Shaping a minibinder for a Tsarbombavirus tail assembly chaperone

The target is the Tsarbombavirus tail assembly chaperone: MSENFNNEMPDLNKKSQEELEQEKKQEERQVIDRLIRGVNDTYIKEYDLPEYDLKFTIKIKAPNAIQMARIHAETSRYLGGTNVYQSEYILIVYQTLSTLKICGIDVPEFLKKEEELYNLEIVFTIGRDFINWLDTFRR

The starting binder is: GGREELKDRLRMWEEDAEKMLRLVQQQPDNPQVKKHAAFQVDFYSQQLKFMRKLLGDDEEARRIMARIVELHEQIRALL

The predicted pose of the binder on its target:
């Protein structure tokens, strides 16, 4: 009776104390759930680059810690295992390609065909913008 | 954006070339440093082709790009 009562208690136009407590617990679980799974944040930016005659949209789901580990592993694969001597520019380029592979949503085709991707400044620009977006929340 | 941002990028690449030249000079017998220096020079040399197309009419950009090429030549001479 009492364990089934939380959802079936009589209601005279106001919630019982047990119903209020259940709603509070559910709200707390939802907050904790968002903290555990990470935010429901997706980075979205439109790019209009007339110097390249390109218009496209970038969408990146914010990586969780496990996805960041995969991004770092993929970046190391591009760079042959050690990143200690590489410039920040080169690191951002290959980390951005890795991020797009793992967390990108509807990634434009020209960014997926690596054998046709010669101008990497576009990749750096995307990566810097994404890192700046992340840093606004994680100082 | 625009031309000023691309020139800031060129200044970044110049600084990167200066740092790599210093590193190769400091560790002339380190094969890992030489391998990464060669990779970096090849990487930026390819990207400079696009910067020349975008900024070839900008006198400051031309000076920076010429300086980067000079640094790359010095690095290659040490590899």
């Amino acid at each position: 009776m009492s364990e089934n009562f939380n959802n079936e208690m009589p209601d005279l136009n106001k919630k019982s104390q047990e119903e209020l407590e259940q709603e509070k617990k559910q709200e707390e679980r939802q907050v904790i759930d968002r903290l555990i799974r990470g935010v429901n944040d997706t980075y979205i930016k439109e790019y209009d680059l007339p110097e390249y005659d390109l218009k496209f949209t970038i969408k990146i789901k914010a990586p969780n810690a496990i996805q960041m580990a995969r991004i770092h592993a993929e970046t190391s694969r591009y760079l042959g295992g050690t990143n200690v001597y590489q410039s920040e520019y080169i690191l951002i380029v290959y980390q951005t390609l890795s991020t797009l592979k793992i967390c990108g949503i509807d990634v434009p085709e020209f960014l997926k065909k690596e054998e046709e991707l010669y101008n990497l400044e576009i990749v750096f620009t995307i990566g810097r913008d994404f890192i700046n977006w992340l840093d606004t929340f994680r100082r | 954006g625009g031309r000023e941002e691309l020139k800031d990028r060129l200044r970044m690449w110049e600084e990167d070339a200066e740092k790599m030249l210093r590193l190769v000079q400091q560790q002339p017998d380190n094969p890992q440093v030489k391998k990464h220096a060669a990779f970096q020079v090849d990487f930026y040399s390819q990207q400079l082709k696009f910067m020349r197309k975008l900024l070839g009419d900008d006198e400051e950009a031309r000076r920076i790009m010429a300086r980067i090429v000079e640094l790359h030549e010095q690095i290659r001479a040490l590899l």

All structures and changes in binding described here are computer predictions, not laboratory measurements.

What happens when the starting binder, the current lead, takes p.Arg9Lys, p.Asp16Leu, p.Phe50Met and p.Leu54Arg? Arg9 forms a salt bridge with target Glu121, Asp16 touches target Ser87, Phe50 meets target Tyr118 and Asn119, and Leu54 meets target Glu51 and Tyr52. The mutant is strongly disfavored by the calculation and is dropped. It has no reliable bound position, so its contacts cannot reveal the cause.

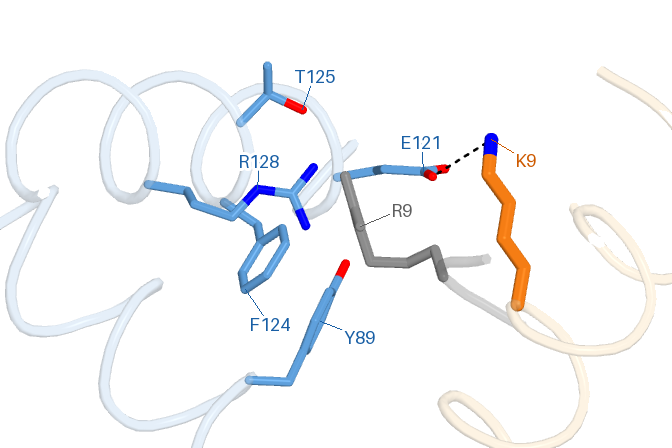
The p.Arg9Lys site, with the old side chain gray, the new one orange, and target residues including Glu121 and Arg128 blue. Each close-up shows one of several predicted models, with close polar atoms joined by dashes; a bond that most other predictions lack is treated as absent in the text.

What does p.Asp16Leu do alone, at the contact with target Ser87? It too is strongly disfavored, with no dependable placement. Leucine may be a poor neighbor for the serine hydroxyl, and this replacement could suffice to explain the previous result.

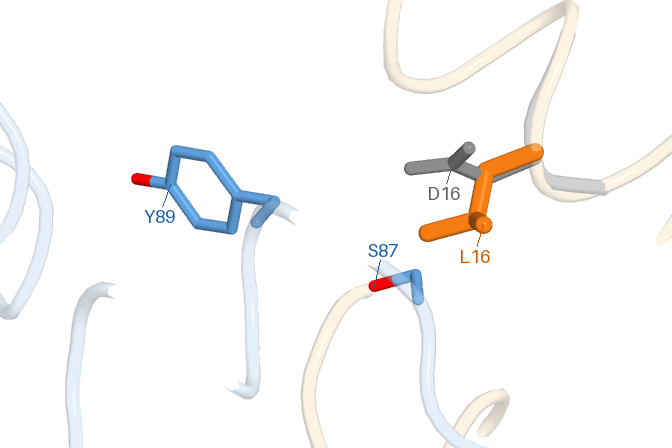
The p.Asp16Leu mutant overlaid on the earlier pose, by target Ser87 and Tyr89.

How do p.Arg9Asn, p.His36Thr, p.Phe43Ser and p.Met51Asn fare? Arg9 pairs with target Glu121, which Met51 only grazes; His36 touches target Thr82 and Tyr85; and Phe43 sits among target Tyr89, Ile90, Tyr94 and Leu120. The calculation heavily disfavors the set and cannot place it reliably. Losing both a salt bridge and aromatic packing is a plausible cause.

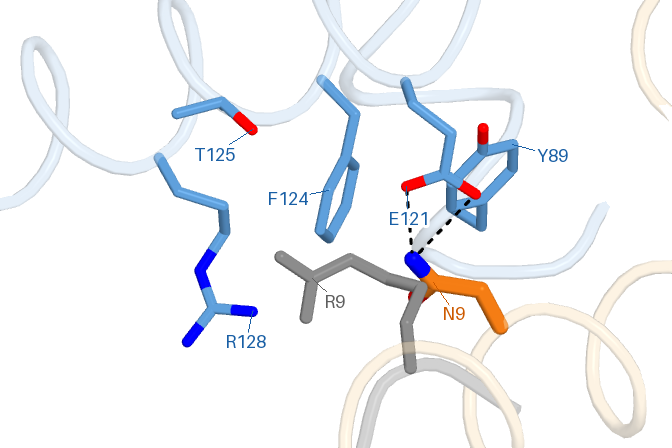
The p.Arg9Asn site with target Tyr89, Glu121 and Phe124.

What comes of p.Val33Trp, which enlarges a side chain resting on target Tyr85? The calculation has no clear preference, so valine stays. Tryptophan meets the same tyrosine, while gains and losses elsewhere may cancel: binder Lys35 reaches target Gly80 and Thr82, but binder Leu23 leaves target Tyr85.

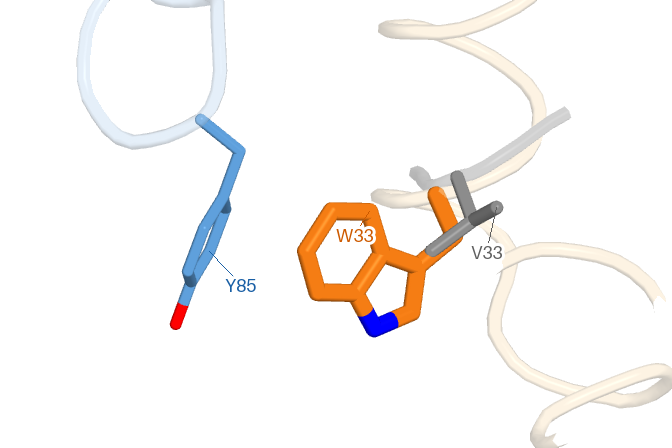
The p.Val33Trp site with target Tyr85.

Does p.Leu6His matter, where the first helix leans on target Glu121? This mutant is favored by the calculation and becomes the current lead. His6 lies against target Glu51 and hydrogen-bonds to target Tyr52, while binder His36 gains a bond to the backbone of target Tyr85. A ring that can hydrogen-bond probably suits this polar patch better than leucine.

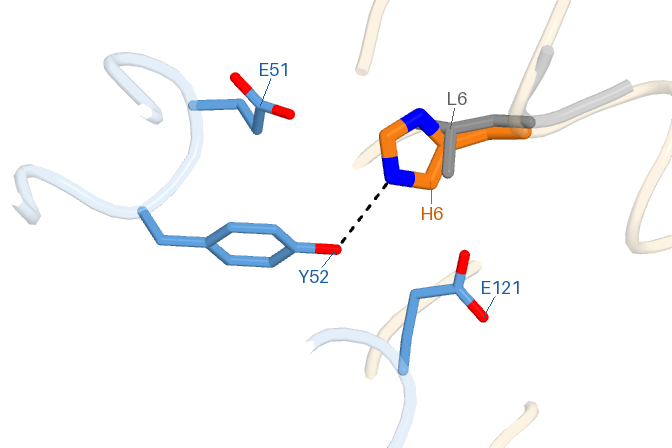
The p.Leu6His site with target Glu51, Tyr52 and Glu121.

What about p.Phe50Asp, where the second helix meets target Tyr118 and Asn119? The calculation disfavors it, and phenylalanine remains. Asp50 keeps only the asparagine contact, so the cost could come from lost packing or from the added charge.

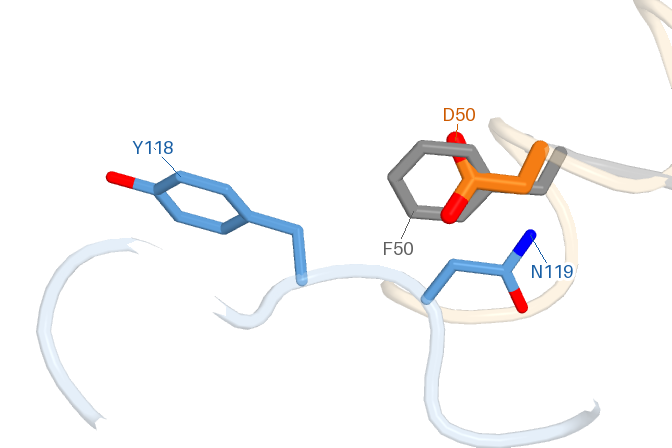
The p.Phe50Asp site with target Tyr118 and Asn119.

How does p.Val24Ala fare, at a first-helix position with no lasting target contact? It is neither favored nor disfavored, and is not kept. Alanine also stays clear of the target, which likely explains the indifference.

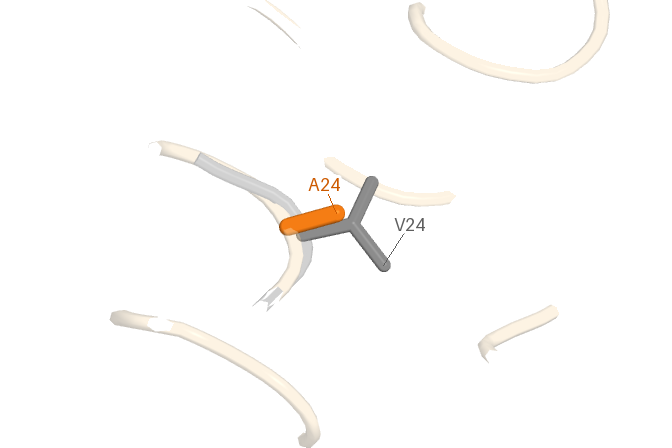
The p.Val24Ala site, with no target residue near enough to draw.

What follows from p.His6Ser, p.Arg9Asp, p.Asn30Phe and p.Tyr44Phe? His6 bonds to target Tyr52, Arg9 pairs with target Glu121, loop residue Asn30 brushes target Tyr85, and Tyr44 hydrogen-bonds to target Ser87. Strongly disfavored by the calculation, the mutant yields no trustworthy complex. Asp9 may be repelled by target Glu121, and Phe44 lacks a hydrogen-bonding hydroxyl, but neither effect is isolated.

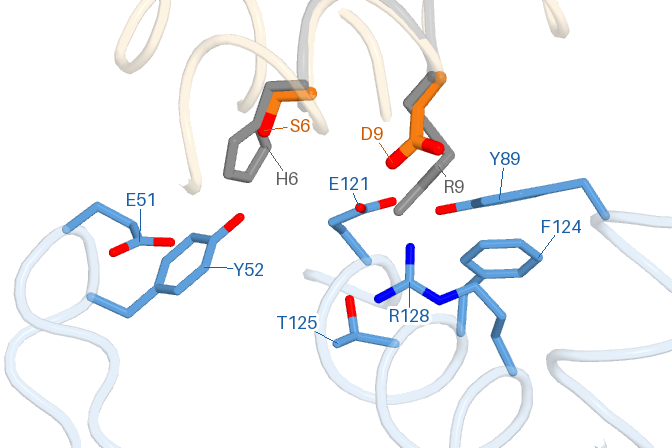
Replacements p.Arg9Asp and p.His6Ser overlaid on the earlier pose, by target Glu51, Tyr52 and Glu121.

What does p.Phe43Trp do to a ring now surrounded by target Tyr89, Ile90, Val93, Tyr94 and Leu120? The calculation rates it about level with the current lead, which stands. Tryptophan keeps those neighbors and adds a hydrogen bond to target Tyr94, suggesting that this hydrophobic patch accepts a larger aromatic without rewarding it.

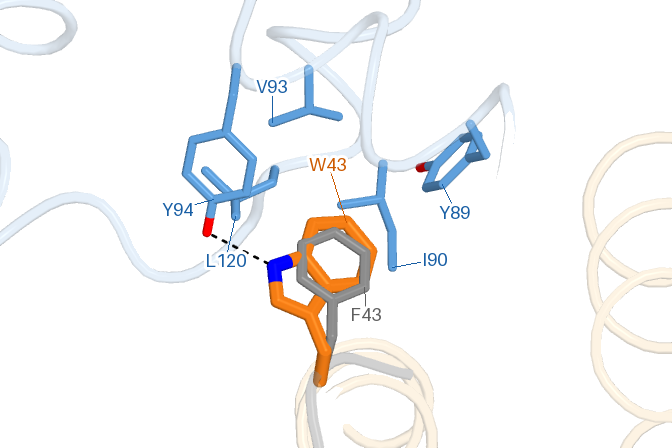
The p.Phe43Trp site with target Tyr89, Ile90, Val93, Tyr94 and Leu120.

How does the second helix respond to p.Gln32Phe, p.Val33Tyr, p.Phe39Tyr and p.Phe43Leu? Gln32 grazes target Tyr85 and Val33 rests on it; Phe39 touches target Leu79, Ile90 and Tyr94; and Phe43 fills the hydrophobic patch. The combination is sharply disfavored. Phe32 reaches target Thr82 and Tyr39 bonds to target Tyr94, but Tyr33 loses steady contact and Leu43 retains only target Ile90 and Leu120. Thinner hydrophobic packing probably outweighs the additions.

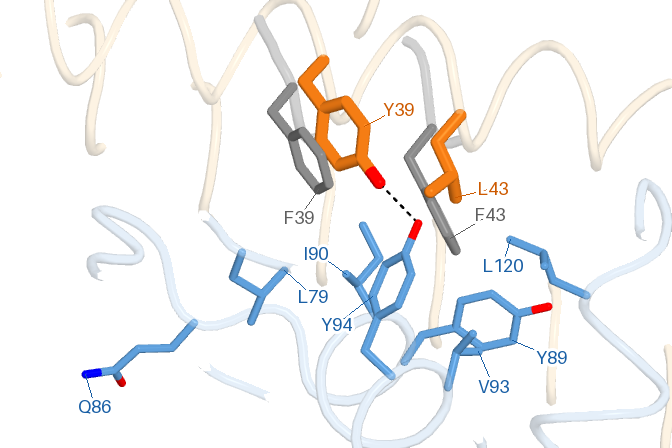
Replacements p.Phe43Leu and p.Phe39Tyr with target Leu79, Ile90, Tyr94 and Leu120.

What of p.Leu23Met, p.Val33Arg, p.Phe39Val and p.Gln40Arg? Leu23 and Val33 lie against target Tyr85, while Phe39 and Gln40 share target Ile90. The calculation disfavors this mutant by a wide margin and leaves its placement uncertain. Shrinking Phe39 while adding positive charges beside largely nonpolar surface may be responsible.

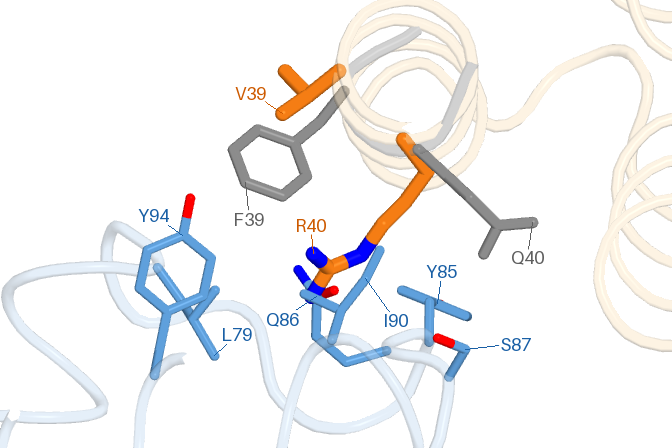
Replacements p.Phe39Val and p.Gln40Arg overlaid on the earlier pose, by target Leu79, Gln86 and Ile90.

What does p.Phe50Val do at the contact with target Tyr118 and Asn119? The calculation is essentially indifferent, so Phe50 stays. Valine loses the tyrosine contact just as aspartate does, which suggests that aspartate's penalty arises from its charge or polarity more than from the missing ring.

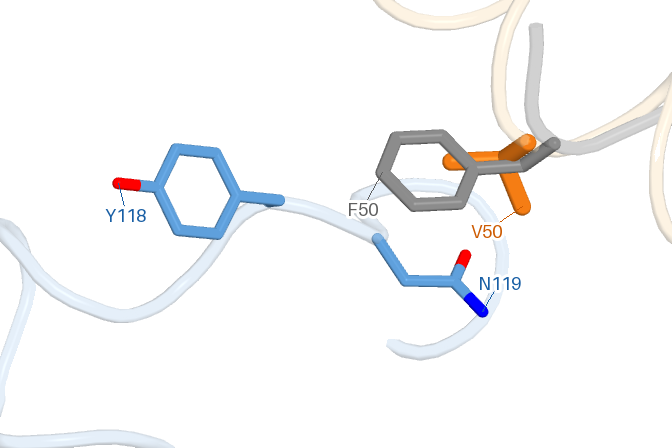
The p.Phe50Val site with target Tyr118 and Asn119.

How do p.Gly2Ser, p.Asp8Glu, p.Gln26Glu and p.Lys49Pro fare, when none of the old residues steadily touches the target? The set is favored by the calculation, and all four pass into the current lead. The new residues make no lasting contact either, while binder His36 gains packing against target Thr82 and loses its bonds to target Tyr85 and Gln86. These contacts do not explain the gain, and proline ordinarily strains a helix.

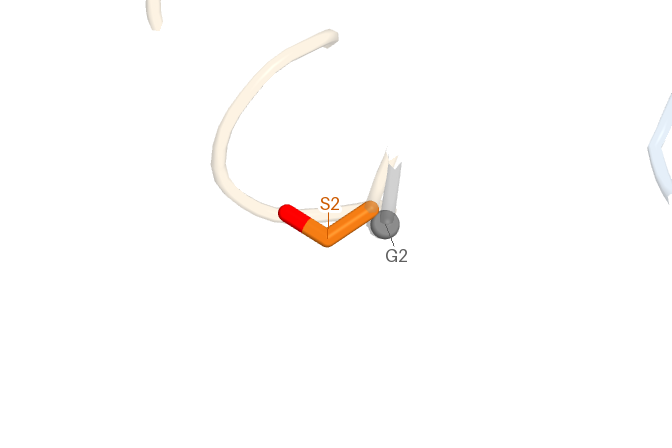
The p.Gly2Ser site, with no target residue near enough to draw.

What happens with p.His36Ala, which trims a residue that touches target Thr82 and Tyr85 and bonds to that threonine's backbone? The calculation favors it, making this mutant the current lead. Ala36 keeps both neighbors, and its backbone hydrogen-bonds to target Gln86. Binder Asn30 and Gln32 engage target Tyr85 and binder Lys35 settles against target Gly80, although binder Asp16 loses a hydrogen bond to target Ser87. The smaller side chain probably lets the helix sit closer.

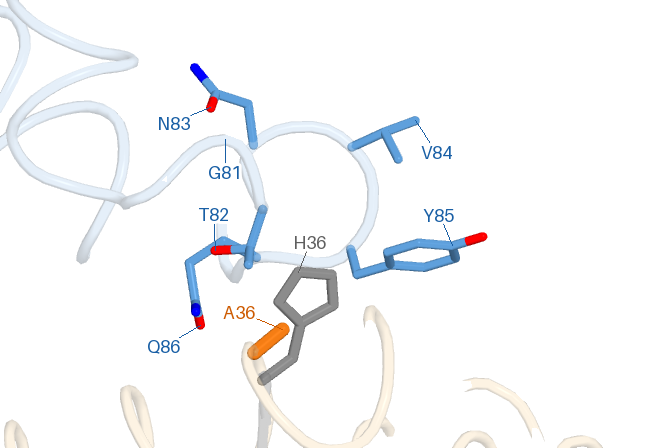
The p.His36Ala site with target Thr82, Tyr85 and Gln86.

Where do p.Trp13Lys, p.Asp16Leu, p.Ala36Gln and p.Phe50Asn take the design? The old residues touch, respectively, target Tyr89, Ser87, Thr82 and Tyr118, among others. This mutant is heavily disfavored, with no credible bound arrangement. Leu16, already costly alone, is a likely contributor, and Gln36 may crowd the close fit.

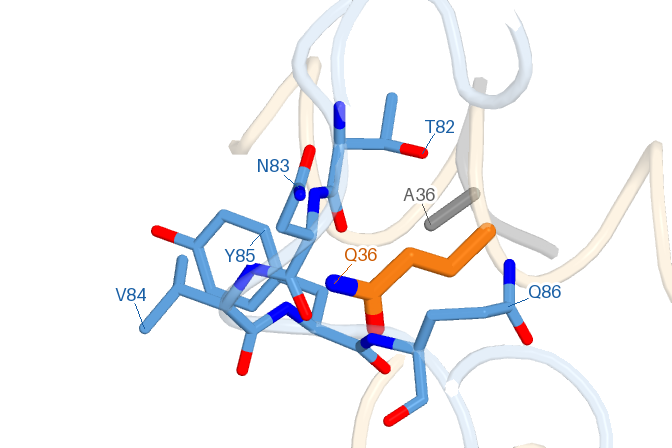
Replacement p.Ala36Gln overlaid on the earlier pose, by target Thr82, Tyr85 and Gln86.

What results from p.Leu23Ala, p.Val33Asp, p.Phe43Asp and p.Leu54His? Leu23 and Val33 meet target Tyr85, Phe43 occupies the hydrophobic patch, and Leu54 touches target Glu51 and Tyr52. The calculation strongly disfavors the set. Asp33 and His54 keep their partners, but Ala23 loses contact, and Asp43 trades its packing for a hydrogen bond to target Tyr94. Putting a charge in that greasy patch is probably costly.

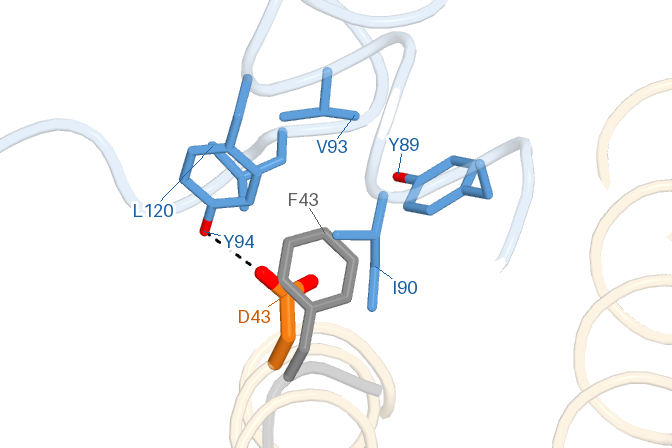
The p.Phe43Asp site with target Tyr89, Ile90, Tyr94 and Leu120.

How about p.Gln27Phe, p.Gln32Met, p.Phe43Met and p.Gln47Thr? Gln27 skims target Tyr85, Gln32 rests on it, Phe43 covers the hydrophobic patch, and Gln47 bonds to the target backbone at Tyr118 and Leu120. The mutant is disfavored by the calculation. Thr47 preserves those bonds and Met32 adds target Gly81 and Thr82, but Phe27 finds no steady partner and Met43 holds only target Tyr94 and Leu120. Reduced coverage of the patch again seems a likely cause.

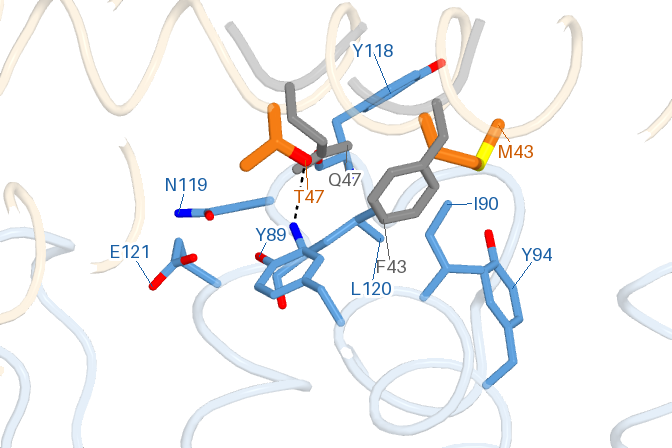
Replacements p.Gln47Thr and p.Phe43Met with target Tyr94, Tyr118 and Leu120.

What is the effect of p.His6Lys, p.Asp16Tyr, p.Lys35Asn and p.Phe39Leu? His6 bonds to target Tyr52, Asp16 touches target Ser87, Lys35 bonds to the backbone of target Gly80, and Phe39 meets target Leu79, Ile90 and Tyr94. The calculation disfavors the combination. Lys6 forms a salt bridge with target Glu51 and Tyr16 spreads over target Ser87 to Tyr89, but Asn35 merely brushes target Thr82 and Leu39 loses target Tyr94. The lost hydrogen bonds and ring contact may outweigh the gains.

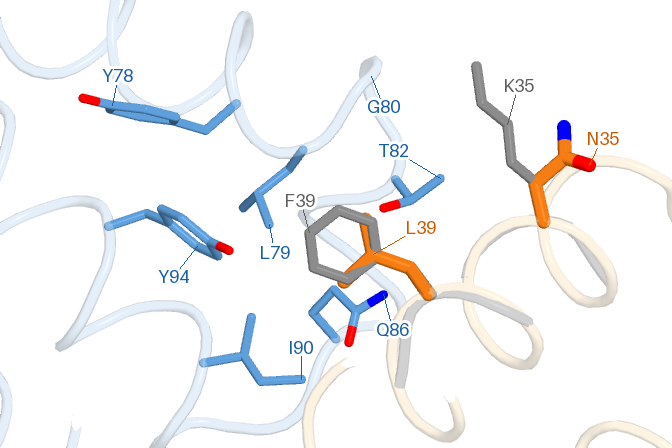
Replacements p.Phe39Leu and p.Lys35Asn with target Leu79, Gly80, Thr82 and Tyr94.

The best design overall carries p.Gly2Ser, p.Leu6His, p.Asp8Glu, p.Gln26Glu, p.His36Ala and p.Lys49Pro. It is strongly favored over the start, and its interface is predicted with confidence.

Its sequence is: GSREEHKERLRMWEEDAEKMLRLVQEQPDNPQVKKAAAFQVDFYSQQLPFMRKLLGDDEEARRIMARIVELHEQIRALL

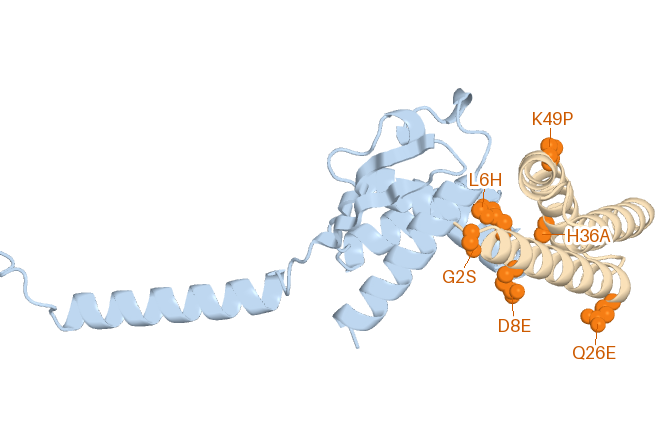
The final complex, with the target pale blue, the binder pale orange and side chains that differ from the start as orange spheres.

The predictions favor a binder that covers target Tyr89, Ile90, Val93, Tyr94 and Leu120 with a large aromatic at position 43, supported by its Phe39 and Tyr44. Single replacements support alanine at binder position 36, against the target loop from Thr82 to Gln86, and histidine at position 6, beside target Glu51 and Tyr52. The favored design also keeps Arg9 paired with target Glu121, Leu23 and Val33 on target Tyr85, and Lys35 and Gln47 bonded to the target backbone, though the need for each contact is not isolated. Binder position 50 accepts nonpolar phenylalanine or valine. The choices to avoid in the binder are leucine at 16, aspartate at 50 and, on the evidence of combined replacements only, smaller or charged side chains facing the hydrophobic patch.